Edits to a minibinder against a bacterial CRISPR-associated protein

A phenylalanine on a helix of the target, a bacterial CRISPR-associated protein, lay against both the second and third helices of a 94-residue minibinder. Around it spread a site rich in aromatic side chains, with charged groups among them.

Target sequence: MYLVFSHSLTKEQEEDARKSLKIDKFIYMPDELKNIWANINPYGELPTDDIQKIKDYLYDNAKKGDFILIQGDFGAVFNLVKWCFENDFVPVYSTTKRVHQEKTLKSGQVESRKIFKHVNFRRYI

Starting binder: LREEAREYLRELDALEDLMNADEDDDFFDGFASSPEEIRHVVAQAKNGLRQLLAALEADEAAGAAGAAAARRRRFYRFFLREIKDYLRDFLGPQ

Predicted starting complex, target first:
Amino acid sequence: MYLVFSHSLTKEQEEDARKSLKIDKFIYMPDELKNIWANINPYGELPTDDIQKIKDYLYDNAKKGDFILIQGDFGAVFNLVKWCFENDFVPVYSTTKRVHQEKTLKSGQVESRKIFKHVNFRRYI
Amino acid sequence: LREEAREYLRELDALEDLMNADEDDDFFDGFASSPEEIRHVVAQAKNGLRQLLAALEADEAAGAAGAAAARRRRFYRFFLREIKDYLRDFLGPQ
């Protein structure tokens, strides 16, 4: 599975990908491409030249039918997922749900917060 | 689909205007996320909507039809829904 993702996978995400998608190998992008993906400017025009570098990387390295995790800036995601469909790659994303988490602090106090937990990998339609 | 995406983009523009007009940041007191995070996510959503609308307009201008065009239209609807759902969840109860 190629990772177009600005973060590292959690253990939960890795375990689910191995189980549900039969993934042996998680392939992170080179640091230059990770930095491009993590730093997409949401203001102004989509940086299509920078995104093309990521497309060229995937075209040169991934095989037809490979899973590609794509999460990030909505405009960049839209552009890359559409390209994946045109090139027979399988774009996916991690679904999450809000979970109420209670944590008992060392003081004995209970802290309550919302977190997003991984539920499943889903294919883009 | 086009009208729905345009209407939502207008709603996000109005939301940004409210955020920018609030110099004391009282607007943000009701949200769990920081002002910077909210502004960033709204900007990302607007950019995604612009890309979706550009793709719709290009398909319409080309007279796109058939199975491939139908699949693209399903993806566009799906993507619009994902943006709306993400923002709803991200902003929390409002």

That residue was target Phe78, and the binder happened to have a Phe78 of its own, which faced target Tyr93, Tyr124 and Ile125. All structures and effects described here came from computation, not experiment. Each mutant was made from the best design so far, called the working design.

Following D25E, the target was predicted to be bound about as well as by the starting design. Neither aspartate nor the longer glutamate made lasting contact with the target from this binder loop, and the edit was not kept.

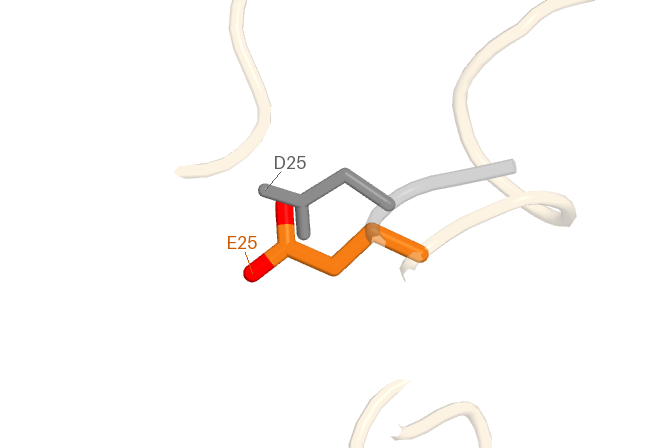
D25E is shown with the old side chain in gray and the new in orange; target residues, blue in close-ups, were too distant to draw. In every panel, a dashed line is a polar contact in that particular model; the text counts only contacts that most of the models share.

Once G48H and P93Q were made, the modelled interaction was severely undermined. Binder Gly48, in helix 2, had grazed target Phe74 and Gly75, while binder Pro93 had brushed target Arg98 and Lys114. The mutant could not be placed reliably on the target. Histidine may have been too bulky for so close an approach, but the effects of the two edits could not be separated.

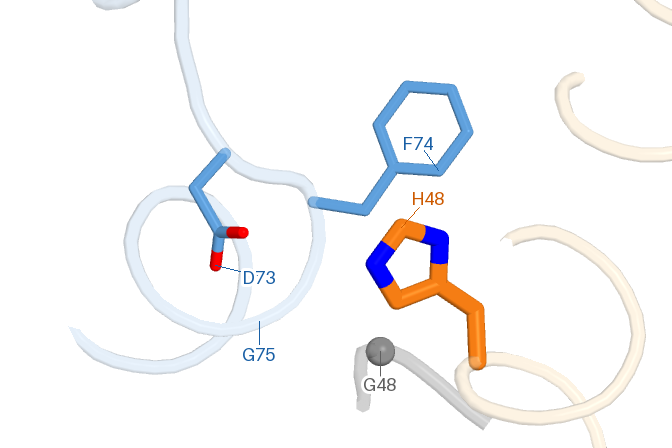
G48H is shown with target Asp73, Phe74 and Gly75.

The F79L mutant was expected to bind far more weakly than the working design. Binder Phe79, in helix 3, had rested on target Phe74 and Phe78, and with leucine no dependable arrangement emerged. Leucine is hydrophobic too, so the size and flat face of the ring probably mattered.

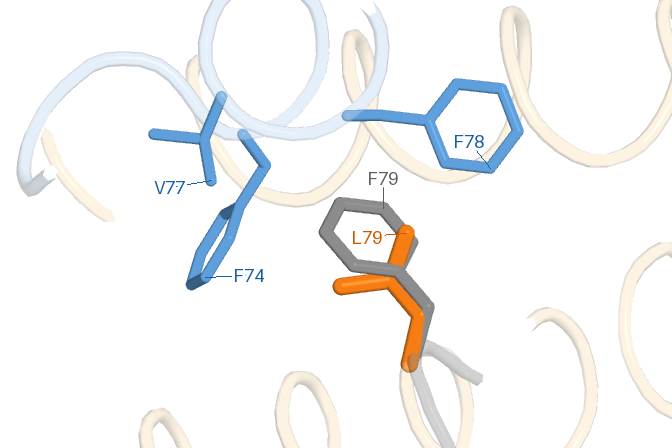
F79L is shown with target Phe74, Val77 and Phe78.

Under Q44L and F78S, the predicted interface became weaker. Binder Gln44 had lain against target Pro42 and Asp73, and binder Phe78 against target Tyr93, Tyr124 and Ile125. The mutant's placement was uncertain. Putting a nonpolar group beside an aspartate or taking hydrophobic cover from the tyrosines could each have been costly.

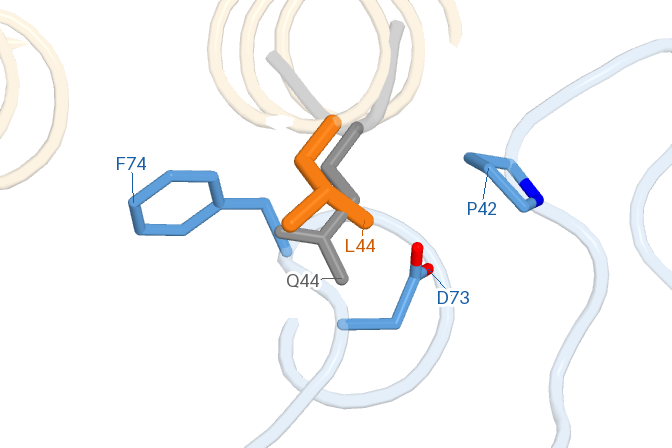
Q44L is shown with target Pro42, Asp73 and Phe74.

Following F79N, the target was predicted to be bound worse than by the working design. A small polar amide replaced the ring that had met target Phe74 and Phe78, and the complex could not be modelled with confidence. The loss was smaller than with leucine, for no reason the contacts revealed, but both results suggested a preference for the ring.

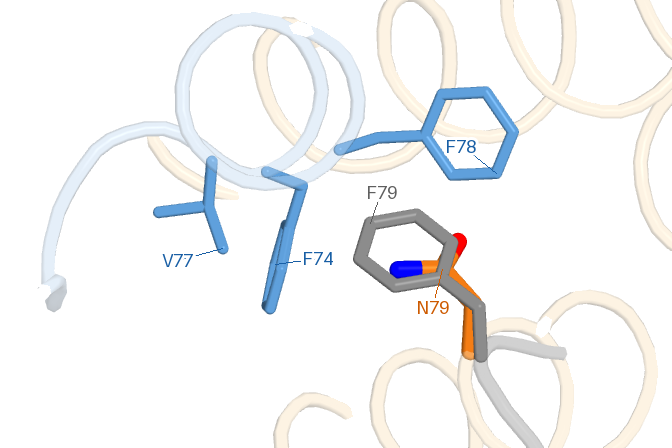
F79N is shown with target Phe74, Val77 and Phe78.

Once L52I and F78I were made, the computed interaction was roughly preserved. Binder Ile52 still met target Phe78, whereas binder Ile78 lost target Tyr93 and only skimmed Tyr124 and Ile125. Elsewhere, binder Phe79 gained target Val77 and Tyr124, binder Ala32 reached target Lys114, and binder Gln51 left target Leu46. The gains may have offset the losses, and neither edit was kept.

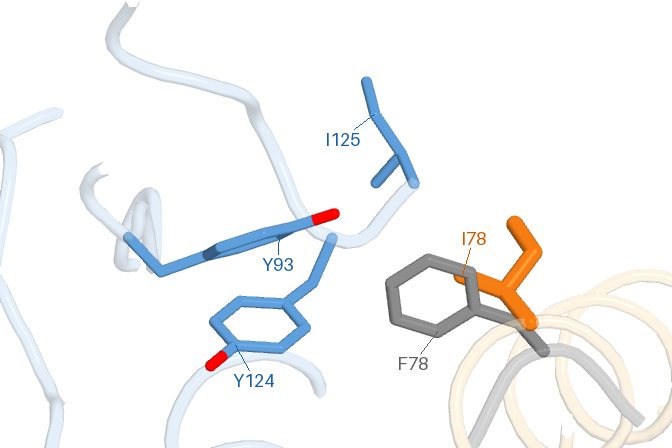
F78I is shown with target Tyr93, Tyr124 and Ile125.

The L52F mutant was expected to bind much more weakly than the working design. Binder Leu52 had sat against target Phe78, and the mutant found no convincing position. Since isoleucine had been tolerated in the preceding pair, the space probably suited an aliphatic side chain and was too tight for a ring.

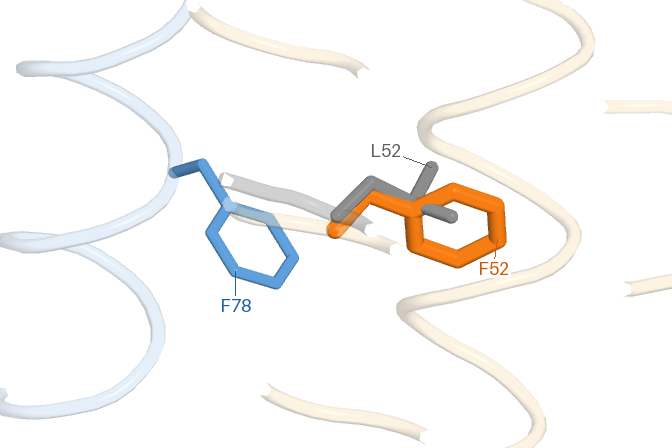
L52F is shown with target Phe78.

Under Q44S, the predicted interface became stronger. Where glutamine had simply leaned on target Pro42 and Asp73, binder Ser44 formed hydrogen bonds to target Asp73 and the backbone of Phe74. Binder Asn47 also gained a hydrogen bond to target Asp73 and contact with Gly75, and binder Ala32 met target Lys114. The short hydroxyl side chain apparently matched the distance to these polar groups. This mutant became the working design.

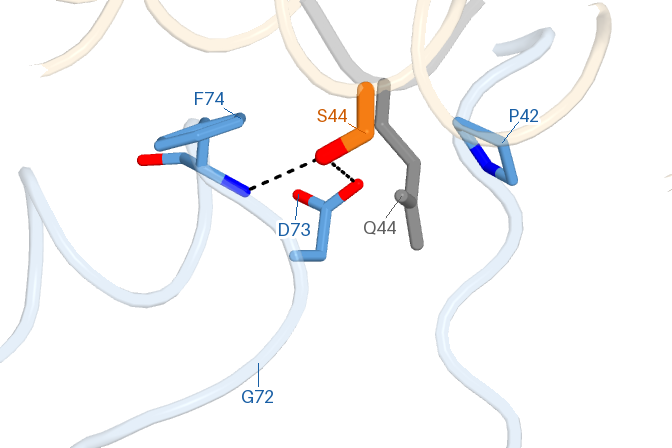
Q44S is shown with target Pro42, Gly72, Asp73 and Phe74.

Following G48S, predicted binding was far worse than for the working design. Binder Gly48 had lightly touched target Phe74 and Gly75, and serine left no trustworthy model of the complex. Even a small side chain seemed too much where the helices approached, consistent with the earlier mutant carrying histidine.

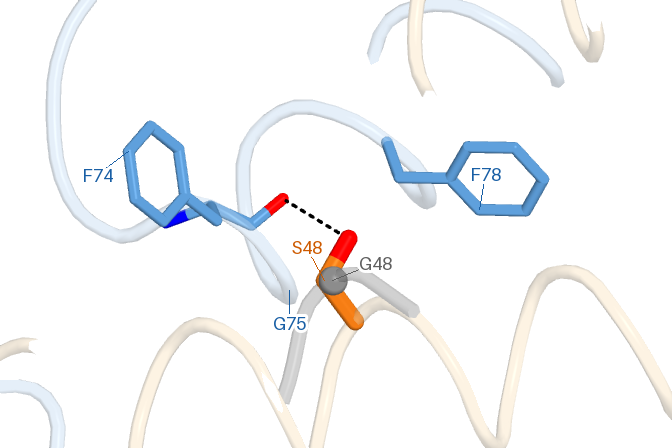
G48S is shown with target Phe74, Gly75 and Phe78.

Once R71E was made, the modelled interaction stayed about level with that of the working design. Binder Arg71 had donated a hydrogen bond to the backbone of target Ile125. Glutamate made no stable contact, while binder Phe75 gained target Tyr124. The bond was apparently dispensable or compensated for, and arginine was retained.

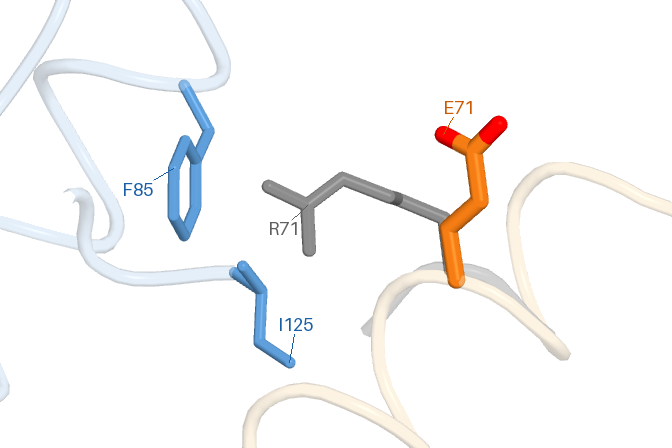
R71E is shown with target Phe85 and Ile125.

The A45W mutant was expected to bind far less tightly than the working design. The methyl group of binder Ala45 had been tucked against target Phe74, and with tryptophan the binder's position was unresolved. The large indole probably had no room there.

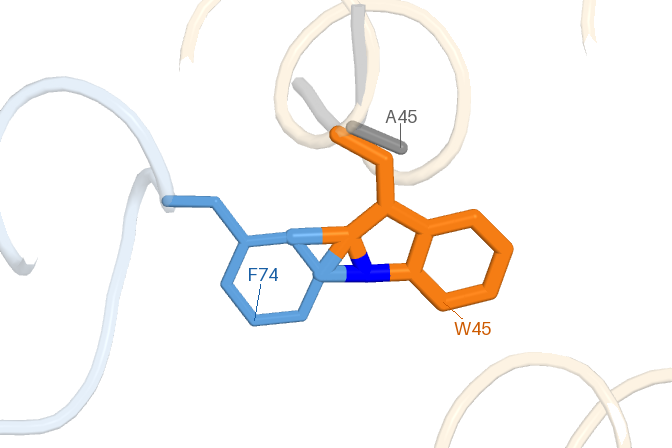
A45W is shown with target Phe74.

Under N47S and G92M, the computed interface became stronger. Binder Ser47 gave up the asparagine's hydrogen bond to target Asp73 and only grazed that residue, Pro42, Leu46 and Gly75. Binder Met92, like the glycine before it, brushed target Arg98 and Lys114. Binder Ala45 also lost target Phe74, and binder Glu82 lost a salt bridge to target Arg122. These contacts did not explain the gain, and neither edit could be credited alone. Both joined Q44S in the working design.

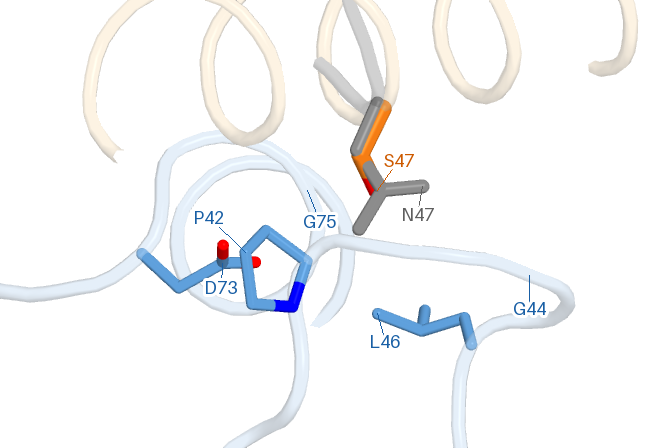
N47S is shown with target Pro42, Gly44, Leu46, Asp73 and Gly75.

Following A43Y, the target was predicted to be bound less well than by the working design. Binder Tyr43 lay on target Pro42 and Tyr43, just as alanine had. The ring added bulk against this loop without finding a new partner, though the contacts alone did not account for the loss.

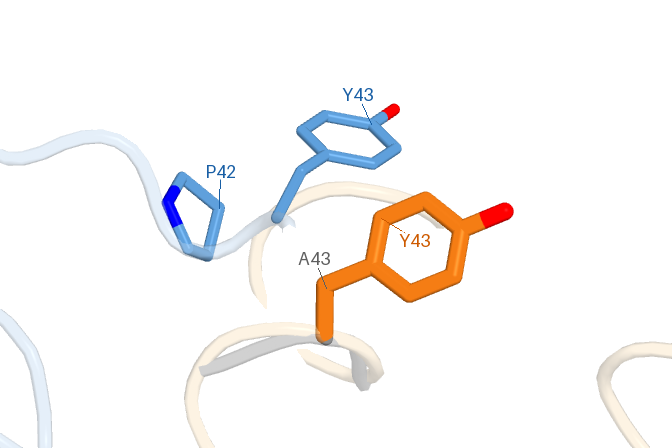
A43Y is shown with target Pro42 and Tyr43.

Once Q51V was made, the modelled interaction was undermined. Binder Gln51 had stretched across target Leu46, Gly75 and Phe78, whereas valine reached only Phe78. Binder Ala45 regained target Phe74, but that apparently did not make up for the shorter reach of valine, which is also less suited to a helix.

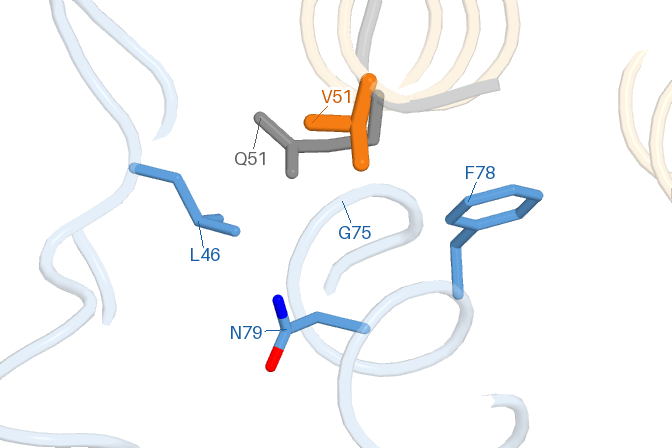
Q51V is shown with target Leu46, Gly75, Phe78 and Asn79.

The E82I mutant was expected to bind more tightly than the working design. Binder Glu82, already without its salt bridge, had made only glancing contact with target Tyr93. Isoleucine settled against target Tyr93 and Tyr124, and binder Met92 gained a backbone hydrogen bond to target Arg98. A hydrophobic side chain probably suited these rings better than a carboxylate did. The edit was carried into the working design.

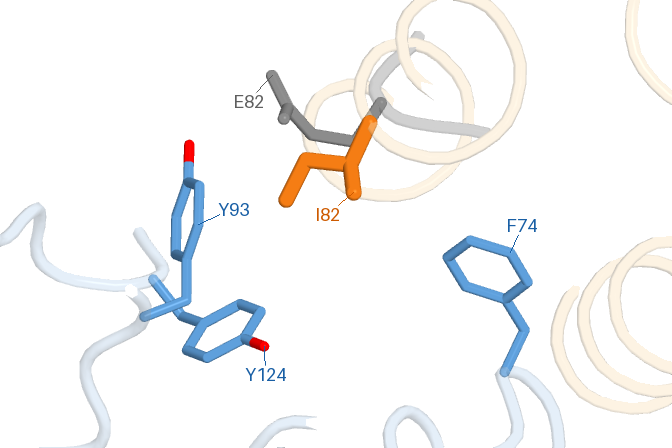
E82I is shown with target Phe74, Tyr93 and Tyr124.

Under S47E, the predicted interface became weaker. Glutamate traded the serine's light contacts for firmer packing against target Leu46, while binder Gln51 lost target Gly75 and binder Ala45 regained target Phe74. The longer, negative side chain may have been repelled by target Asp73 or displaced its neighbours, and serine was kept.

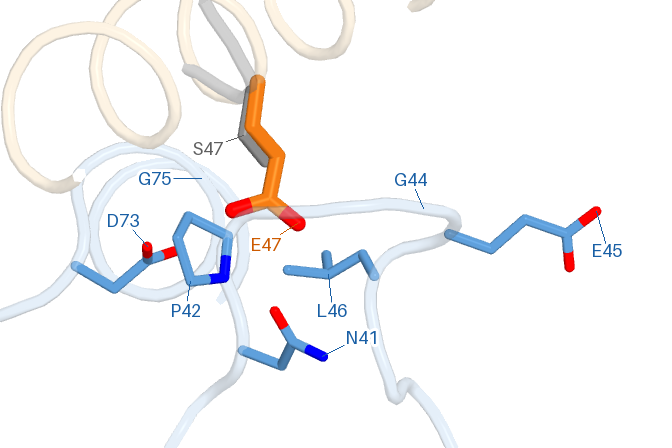
S47E is shown with nearby target residues, including Pro42, Glu45, Leu46, Asp73 and Gly75.

The best design overall carried Q44S, N47S, E82I and G92M. It was predicted to bind far better than the starting design, and its interface was modelled with confidence.

Final binder: LREEAREYLRELDALEDLMNADEDDDFFDGFASSPEEIRHVVASAKSGLRQLLAALEADEAAGAAGAAAARRRRFYRFFLRIIKDYLRDFLMPQ

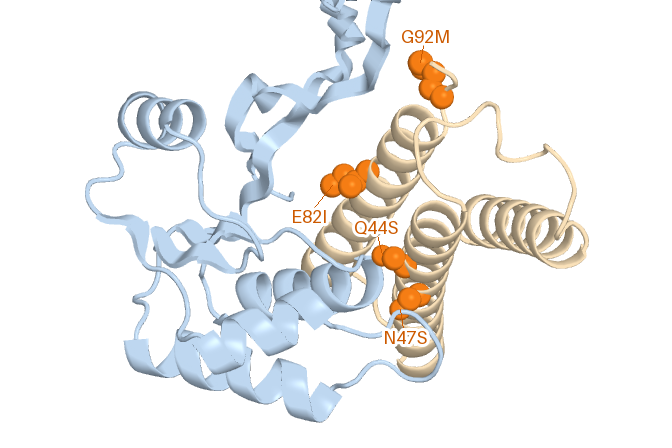
The final complex is shown with the target in pale blue, the binder in pale orange and the side chains that differ from the start as orange spheres.

The predictions favored a binder that covered target Phe74 and Phe78 with well-fitted hydrophobic side chains, notably a phenylalanine at binder position 79 and an aliphatic residue at 52. Binder Ala55, Phe75, Tyr76, Ile83 and Tyr86 completed that cover but were never varied. Against target Tyr93 and Tyr124, the predictions favored isoleucine at binder position 82 and, on the weaker evidence of paired edits, a hydrophobic residue at 78. Along binder helix 2 they favored serine at 44, hydrogen bonded to target Asp73 and the Phe74 backbone, and the long reach of glutamine at 51. Binder Ser47 and Met92 were supported only as a pair.

The changes to avoid in the binder, by the same predictions, were added bulk at Ala43, Ala45, Gly48 or Leu52, loss of the ring at 79, a short branched residue at 51, and glutamate at 47. Helix 2 fared best with small side chains where it passed closest to the target, above all glycine opposite target Phe74 and Gly75.